# Mutating an antibody Fv against a TonB C-terminal domain-containing protein

The target, a TonB C-terminal domain-containing protein from Verrucomicrobiae (residues unprefixed): MDIPRFGRRGKFSDDEDDPLGAGDAAEPPVPTLKTQPIYPSALLKKSIGGKVLVTAVVNVSGQVVKATIKQSSGQNDLDKAAVQAVLKWKFKPGKKNGKPVQATCLIPYTFEVKKN

The starting Fv (heavy chain H: and light chain L:, each numbered sequentially): VH: DVQLQESGPSLVKPSQTLSLTCSVTGDSITSGYWSWIRKFPGNRLEYMGYVRKDGSAYYNPSLKSRISITRDTSKNQYYLDLNSVTTEDTATYYCANLEGEYWGQGTLVTVSA VL: DIVLTQSPATLSVTPGNSVSLSCRASQSVWQQLHWYQQKSHESPRLLIKYAIFLESGIPSRFSGSGSGTDFTLSINSVETEDFGMYFCQQVWRRPFTFGGGTKLEIK

All structures and binding changes described here were computed, not measured.

## 1. H:E99Q and L:Y50F

Computed binding went down with H:E99Q and L:Y50F, so the starting design was kept. H:Glu99 had rested against Pro19, while L:Tyr50 had hydrogen-bonded to that residue's backbone and touched Leu53 and Leu106. The mutations removed a charge and a hydroxyl, but with no reliable model of the complex, their effects could not be separated.

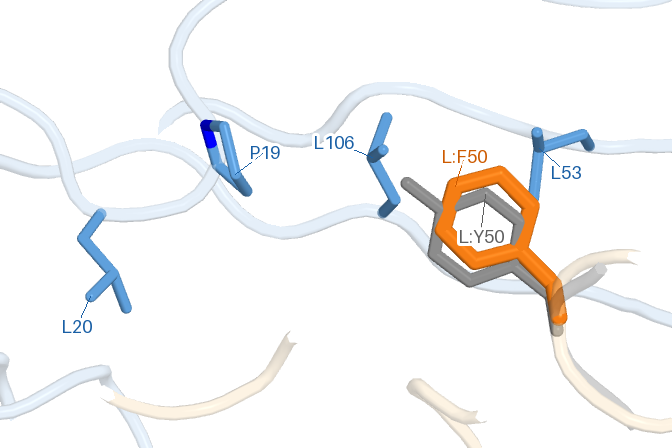
L:Y50F near Pro19, Leu53 and Leu106, with the old side chain gray, the new one orange and target residues blue. The close-ups each come from a single predicted structure, whose polar contacts are dashed; the text follows the consensus of the predictions, so the two can differ.

## 2. H:D54G and L:F53W

The pair H:D54G and L:F53W was strongly disfavored by the calculation and was dropped. H:Asp54 had only grazed Arg8 and Arg9, whereas L:Phe53 had lain against Lys51, Val52, Leu53, Gln71 and Pro108. Tryptophan may have crowded that site, or glycine loosened its loop; the binding mode remained uncertain.

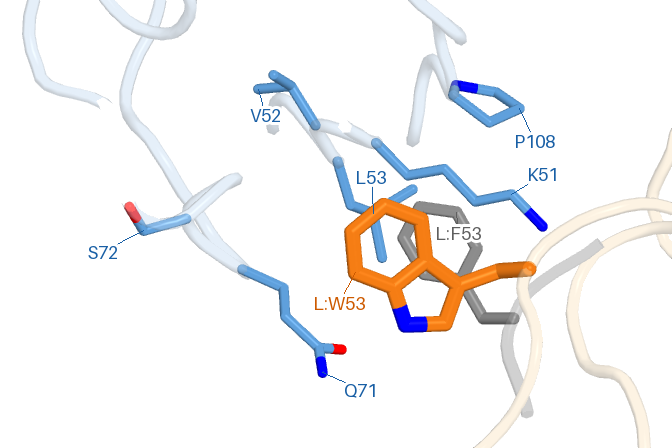
L:F53W beside Lys51, Val52, Leu53, Gln71 and Pro108.

## 3. L:Y50F and L:R93L

With L:Y50F and L:R93L, the Fv was predicted to bind better and became the best design so far. L:Phe50 gave up the hydrogen bond to Pro19, kept Leu53 and Leu106, and reached Pro108. L:Leu93 touched Pro28 as arginine had, and L:Lys49 gained a hydrogen bond to Gln71. Both new side chains plausibly suited their nonpolar neighbors. L:Y50F had also appeared in design 1, so its accompanying mutation evidently mattered.

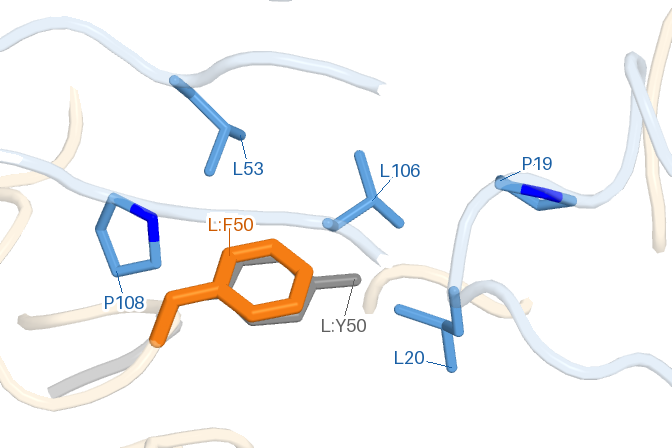
L:Y50F among Pro19, Leu20, Leu53, Leu106 and Pro108.

## 4. H:G55W

H:G55W left computed binding about the same and was not kept. Glycine had brushed Asp2, and tryptophan found no lasting partner. As the Fv shifted, L:Trp30 gained Cys105 and Ile107 while L:Arg94 lost its hydrogen bond to the Gly23 backbone, changes that may have offset each other.

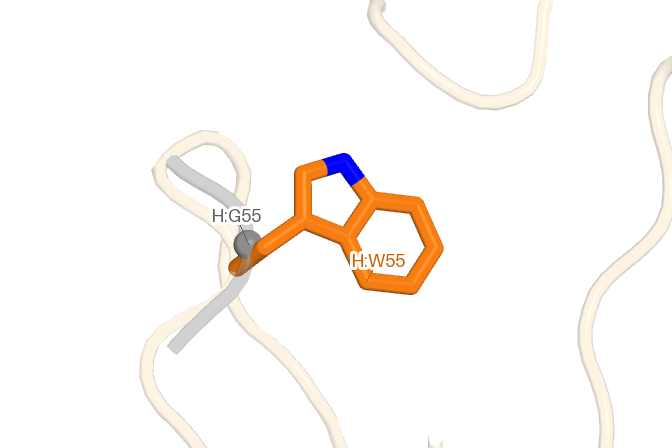
H:G55W, with the old binder laid onto the new pose and no target residue close enough to draw.

## 5. H:S56F and L:I52F

Together, H:S56F and L:I52F were expected to reduce affinity sharply, and both were discarded. H:Ser56 had made no consistent contact, but L:Ile52 had touched Pro108 and hydrogen-bonded through its backbone to Lys51. A ring there might have disturbed that bond, although the variant could not be placed dependably on the target.

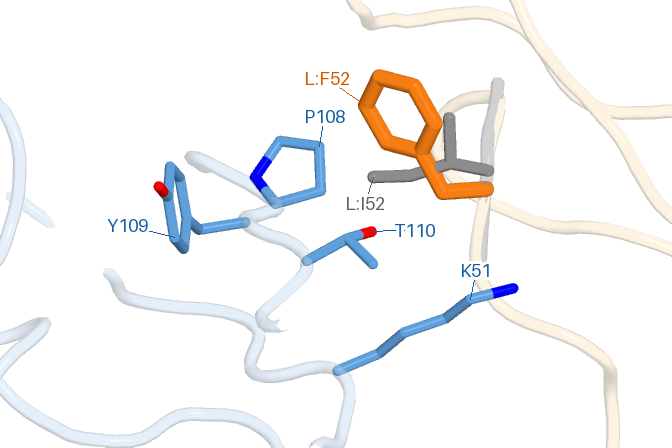
L:I52F near Lys51, Pro108 and Tyr109, with the variant laid onto the earlier design's pose.

## 6. L:W30L and L:Q31M

The calculation was essentially indifferent to L:W30L with L:Q31M, so design 3 stood. Tryptophan had spanned Val30, Pro31 and Lys34, while the smaller leucine reached only Pro31. L:Met31 retained glutamine's contact with Pro108. L:Arg94 lost its salt bridge to Asp18 and its bond to Gly23, but L:Phe50 gained Leu20, perhaps in compensation.

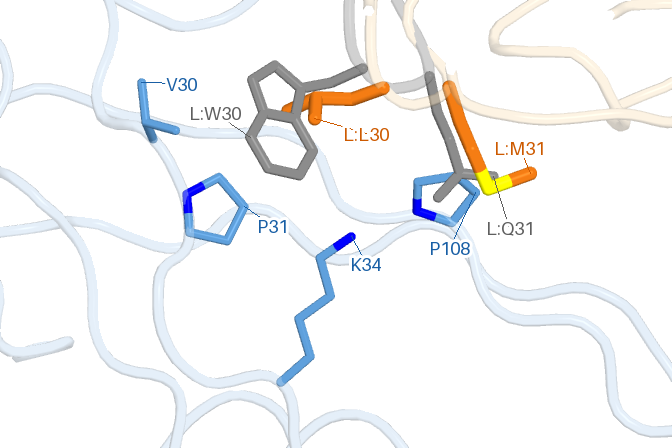
L:W30L and L:Q31M beside Val30, Pro31, Lys34 and Pro108.

## 7. L:F50P

L:F50P alone was computed to be highly unfavorable and was rejected. The phenyl ring had covered Leu53, Leu106 and Pro108. No trustworthy complex emerged with proline, which probably could not span this hydrophobic patch and may also have distorted the loop.

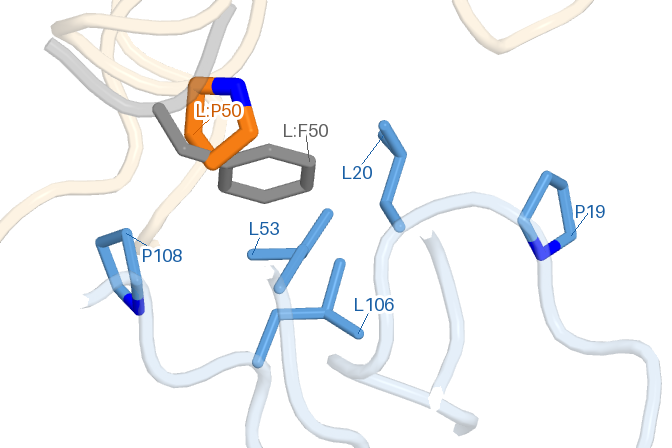
L:F50P facing Leu53, Leu106 and Pro108.

## 8. H:G55P and L:F96R

Computed binding fell steeply with H:G55P and L:F96R, leaving design 3 in place. L:Phe96 had lain against Leu20 and H:Gly55 had skimmed Asp2; neither replacement held a contact. The Fv moved, separating H:Leu98 from Leu20, H:Glu99 from Pro19 and L:Lys49 from Gln71. A charge beside nonpolar Leu20 was a likely cause, though proline may have contributed.

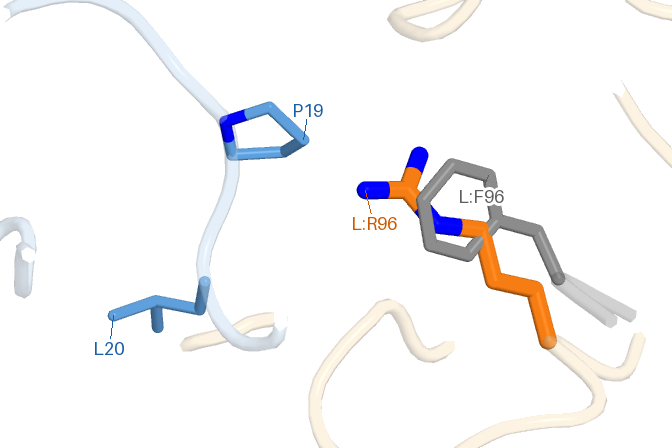
L:F96R near Pro19 and Leu20.

## 9. L:F53I

L:F53I was expected to enhance affinity greatly, making this the best design so far. Isoleucine kept Lys51, gave up Val52, Leu53 and Gln71, and picked up Pro108. The Fv shifted, bringing L:Phe50 against Leu20. The compact, branched side chain may have let the surfaces settle together better, even though it touched less of the target itself.

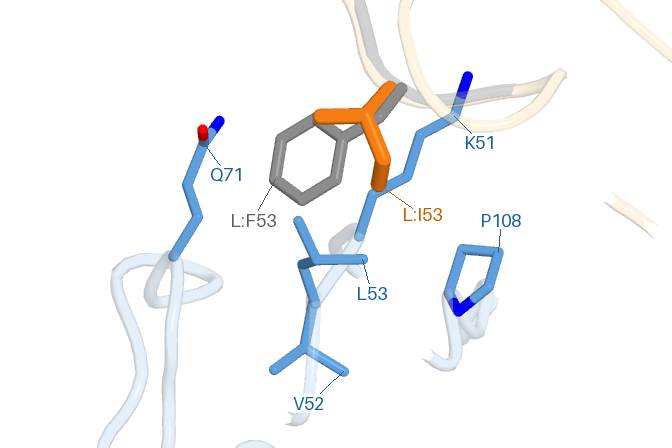
L:F53I among Lys51, Val52, Leu53, Gln71 and Pro108.

## 10. H:Y33R and L:F50L

A variant carrying H:Y33R and L:F50L was predicted to bind far worse and was set aside. H:Tyr33 had rested on Asp18 and Pro19, and L:Phe50 on Leu20, Leu53, Leu106 and Pro108. Losing these broad aromatic faces may have outweighed any attraction between arginine and the acidic loop, but the modelled complex was too uncertain to tell.

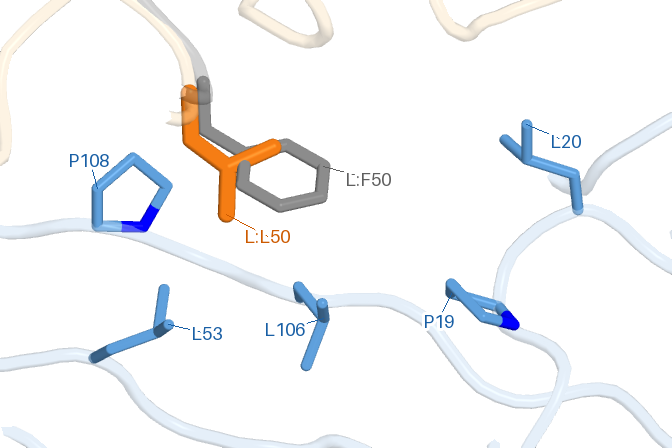
L:F50L near Leu20, Leu53, Leu106 and Pro108.

## 11. H:D54S

The calculation disfavored H:D54S, and design 9 was retained. Aspartate had had no regular partner, whereas H:Ser54 hydrogen-bonded through its backbone to Asp14. H:Tyr33 also bonded to the Asp14 backbone, while L:Ile52 lost Tyr109. These contacts did not clearly explain the decline, but added hydrogen bonds were no guarantee of a predicted gain.

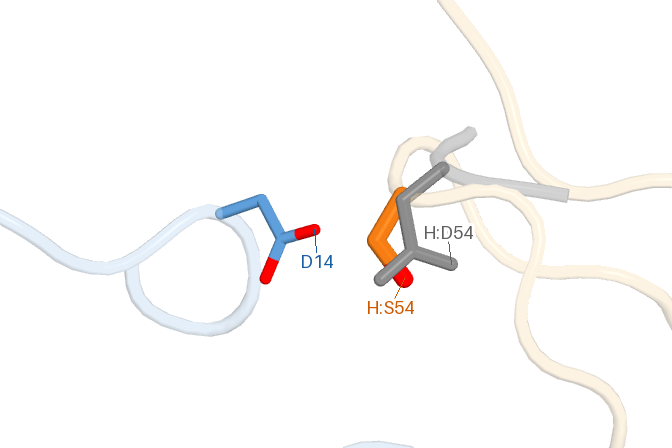
H:D54S beside Asp14.

## 12. L:L54P and L:W92F

Computed binding went up with L:L54P and L:W92F, and this became the best design so far. Leucine had scarcely reached Gln71, but L:Pro54 formed a backbone hydrogen bond to it. L:Phe92 kept tryptophan's contacts with Pro28 and Val30. L:Trp30 exchanged Val30 for Trp89, Cys105 and Ile107, and L:Leu93 left Pro28. Proline may have steadied its loop and the smaller ring made room for L:Trp30, but neither mutation was tested alone.

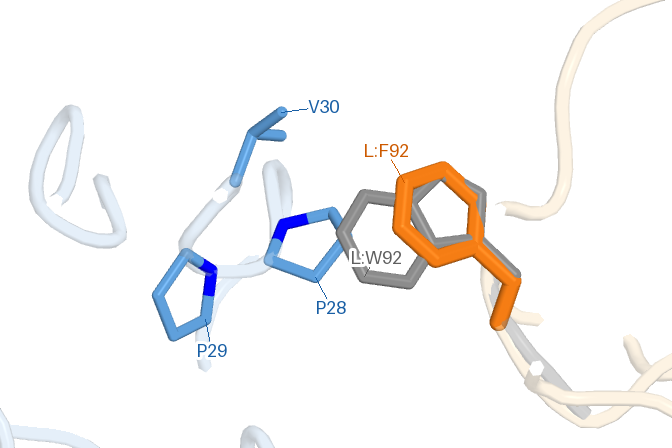
L:W92F beside Pro28, Pro29 and Val30.

## 13. L:F50L and L:F92W

Combining L:F50L with the reversion L:F92W was computed to be very unfavorable, so design 12 stood. L:Leu50 held Leu53 and Leu106 but lost Pro108, while L:Trp92 still touched Pro28 and Val30. In the shifted complex, L:Leu93 regained Pro28, and L:Trp30 returned to Val30 at the expense of Trp89, Cys105 and Ile107. Both mutations may thus have weakened hydrophobic packing.

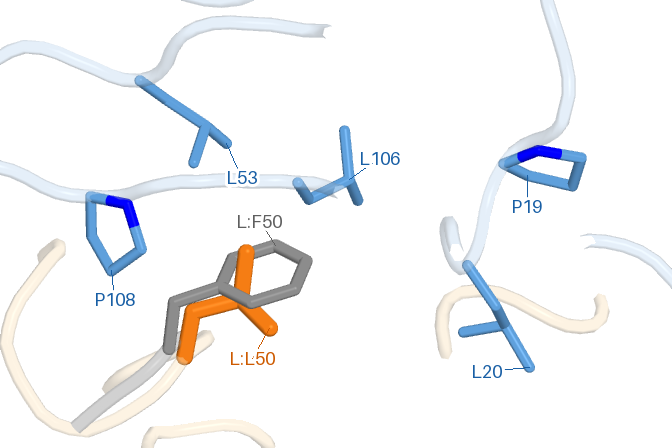
L:F50L facing Leu53, Leu106 and Pro108.

## 14. H:G55Q and L:K49Q

The mutations H:G55Q and L:K49Q were predicted to make binding much worse and were not carried forward. H:Gly55 had lacked a stable contact, while the framework residue L:Lys49 had hydrogen-bonded to Gln71. No convincing binding mode was found. Since position H:55 had accepted tryptophan, suspicion fell on the shorter, uncharged replacement for lysine.

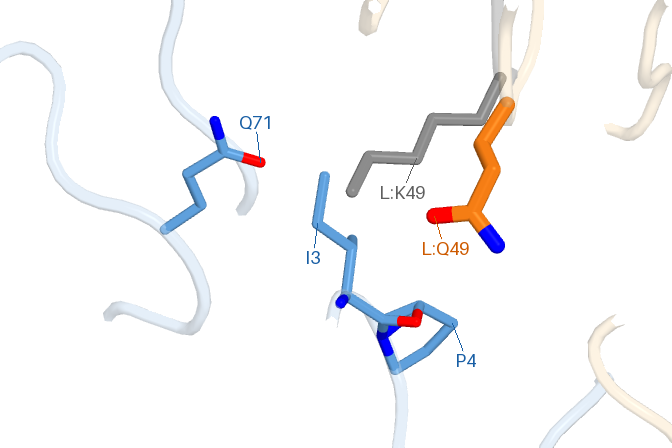
L:K49Q near Ile3, Pro4 and Gln71.

## 15. L:F50L and L:I52F

L:F50L with L:I52F was heavily disfavored by the calculation and was discarded. The Fv adopted a different orientation, in which L:Leu50 kept Leu106 but traded Leu53 and Pro108 for Ile3 and Pro4. L:Phe52 touched Leu106 and Pro108, without isoleucine's Tyr109 contact or backbone bond to Lys51. Shrinking one side chain and enlarging the other probably spoiled the fit against the target's strands.

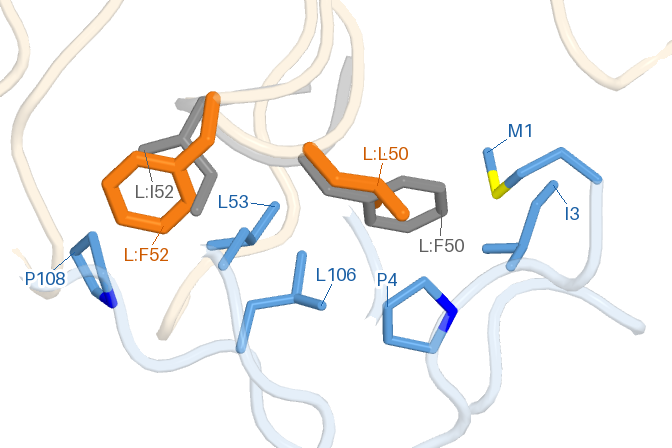
L:F50L and L:I52F near Ile3, Pro4, Leu53, Leu106 and Pro108, with the old binder laid onto the new pose.

## What the target wants from a binder

Design 12 was best overall, with a confidently modelled interface and far better predicted binding than the start. It carried L:Y50F, L:F53I, L:L54P, L:W92F and L:R93L.

Its sequence: VH: DVQLQESGPSLVKPSQTLSLTCSVTGDSITSGYWSWIRKFPGNRLEYMGYVRKDGSAYYNPSLKSRISITRDTSKNQYYLDLNSVTTEDTATYYCANLEGEYWGQGTLVTVSA VL: DIVLTQSPATLSVTPGNSVSLSCRASQSVWQQLHWYQQKSHESPRLLIKFAIIPESGIPSRFSGSGSGTDFTLSINSVETEDFGMYFCQQVFLRPFTFGGGTKLEIK

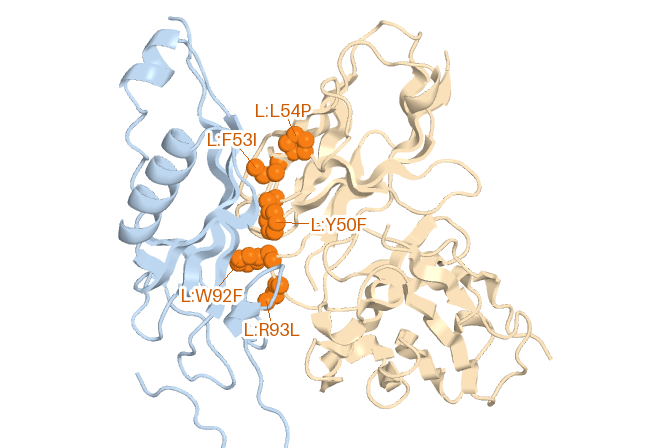
The final complex, with the target pale blue, the binder pale orange and side chains that differ from the start as orange spheres.

The predictions favored closely fitted nonpolar side chains on the target's strands: L:Phe50 over Leu53, Leu106 and Pro108, and isoleucines at L:52 and L:53 near Lys51 and Pro108. Only the gain from L:F53I was isolated. Nearby, L:Phe92 covered Pro28 and Val30, and L:Trp30 reached Pro31, Trp89, Cys105 and Ile107, although a design with leucine at L:30 was tolerated.

In the favored model, H:Tyr33, H:Leu98, H:Glu99, L:Val91 and L:Phe96 enclosed Pro19 and Leu20, while H:Arg52 and L:Arg94 formed salt bridges to Asp24 and Asp18. Hydrogen bonds joined L:Lys49 and the L:Pro54 backbone to Gln71, the L:Ile52 backbone to Lys51, and L:Gln32 to the Leu106 backbone.

The predictions argued against proline at L:50 and serine at H:54. On the weaker evidence of paired mutations, they also disfavored leucine at L:50, larger aromatics at L:52 and L:53, arginine at H:33 or L:96, and loss of L:Lys49.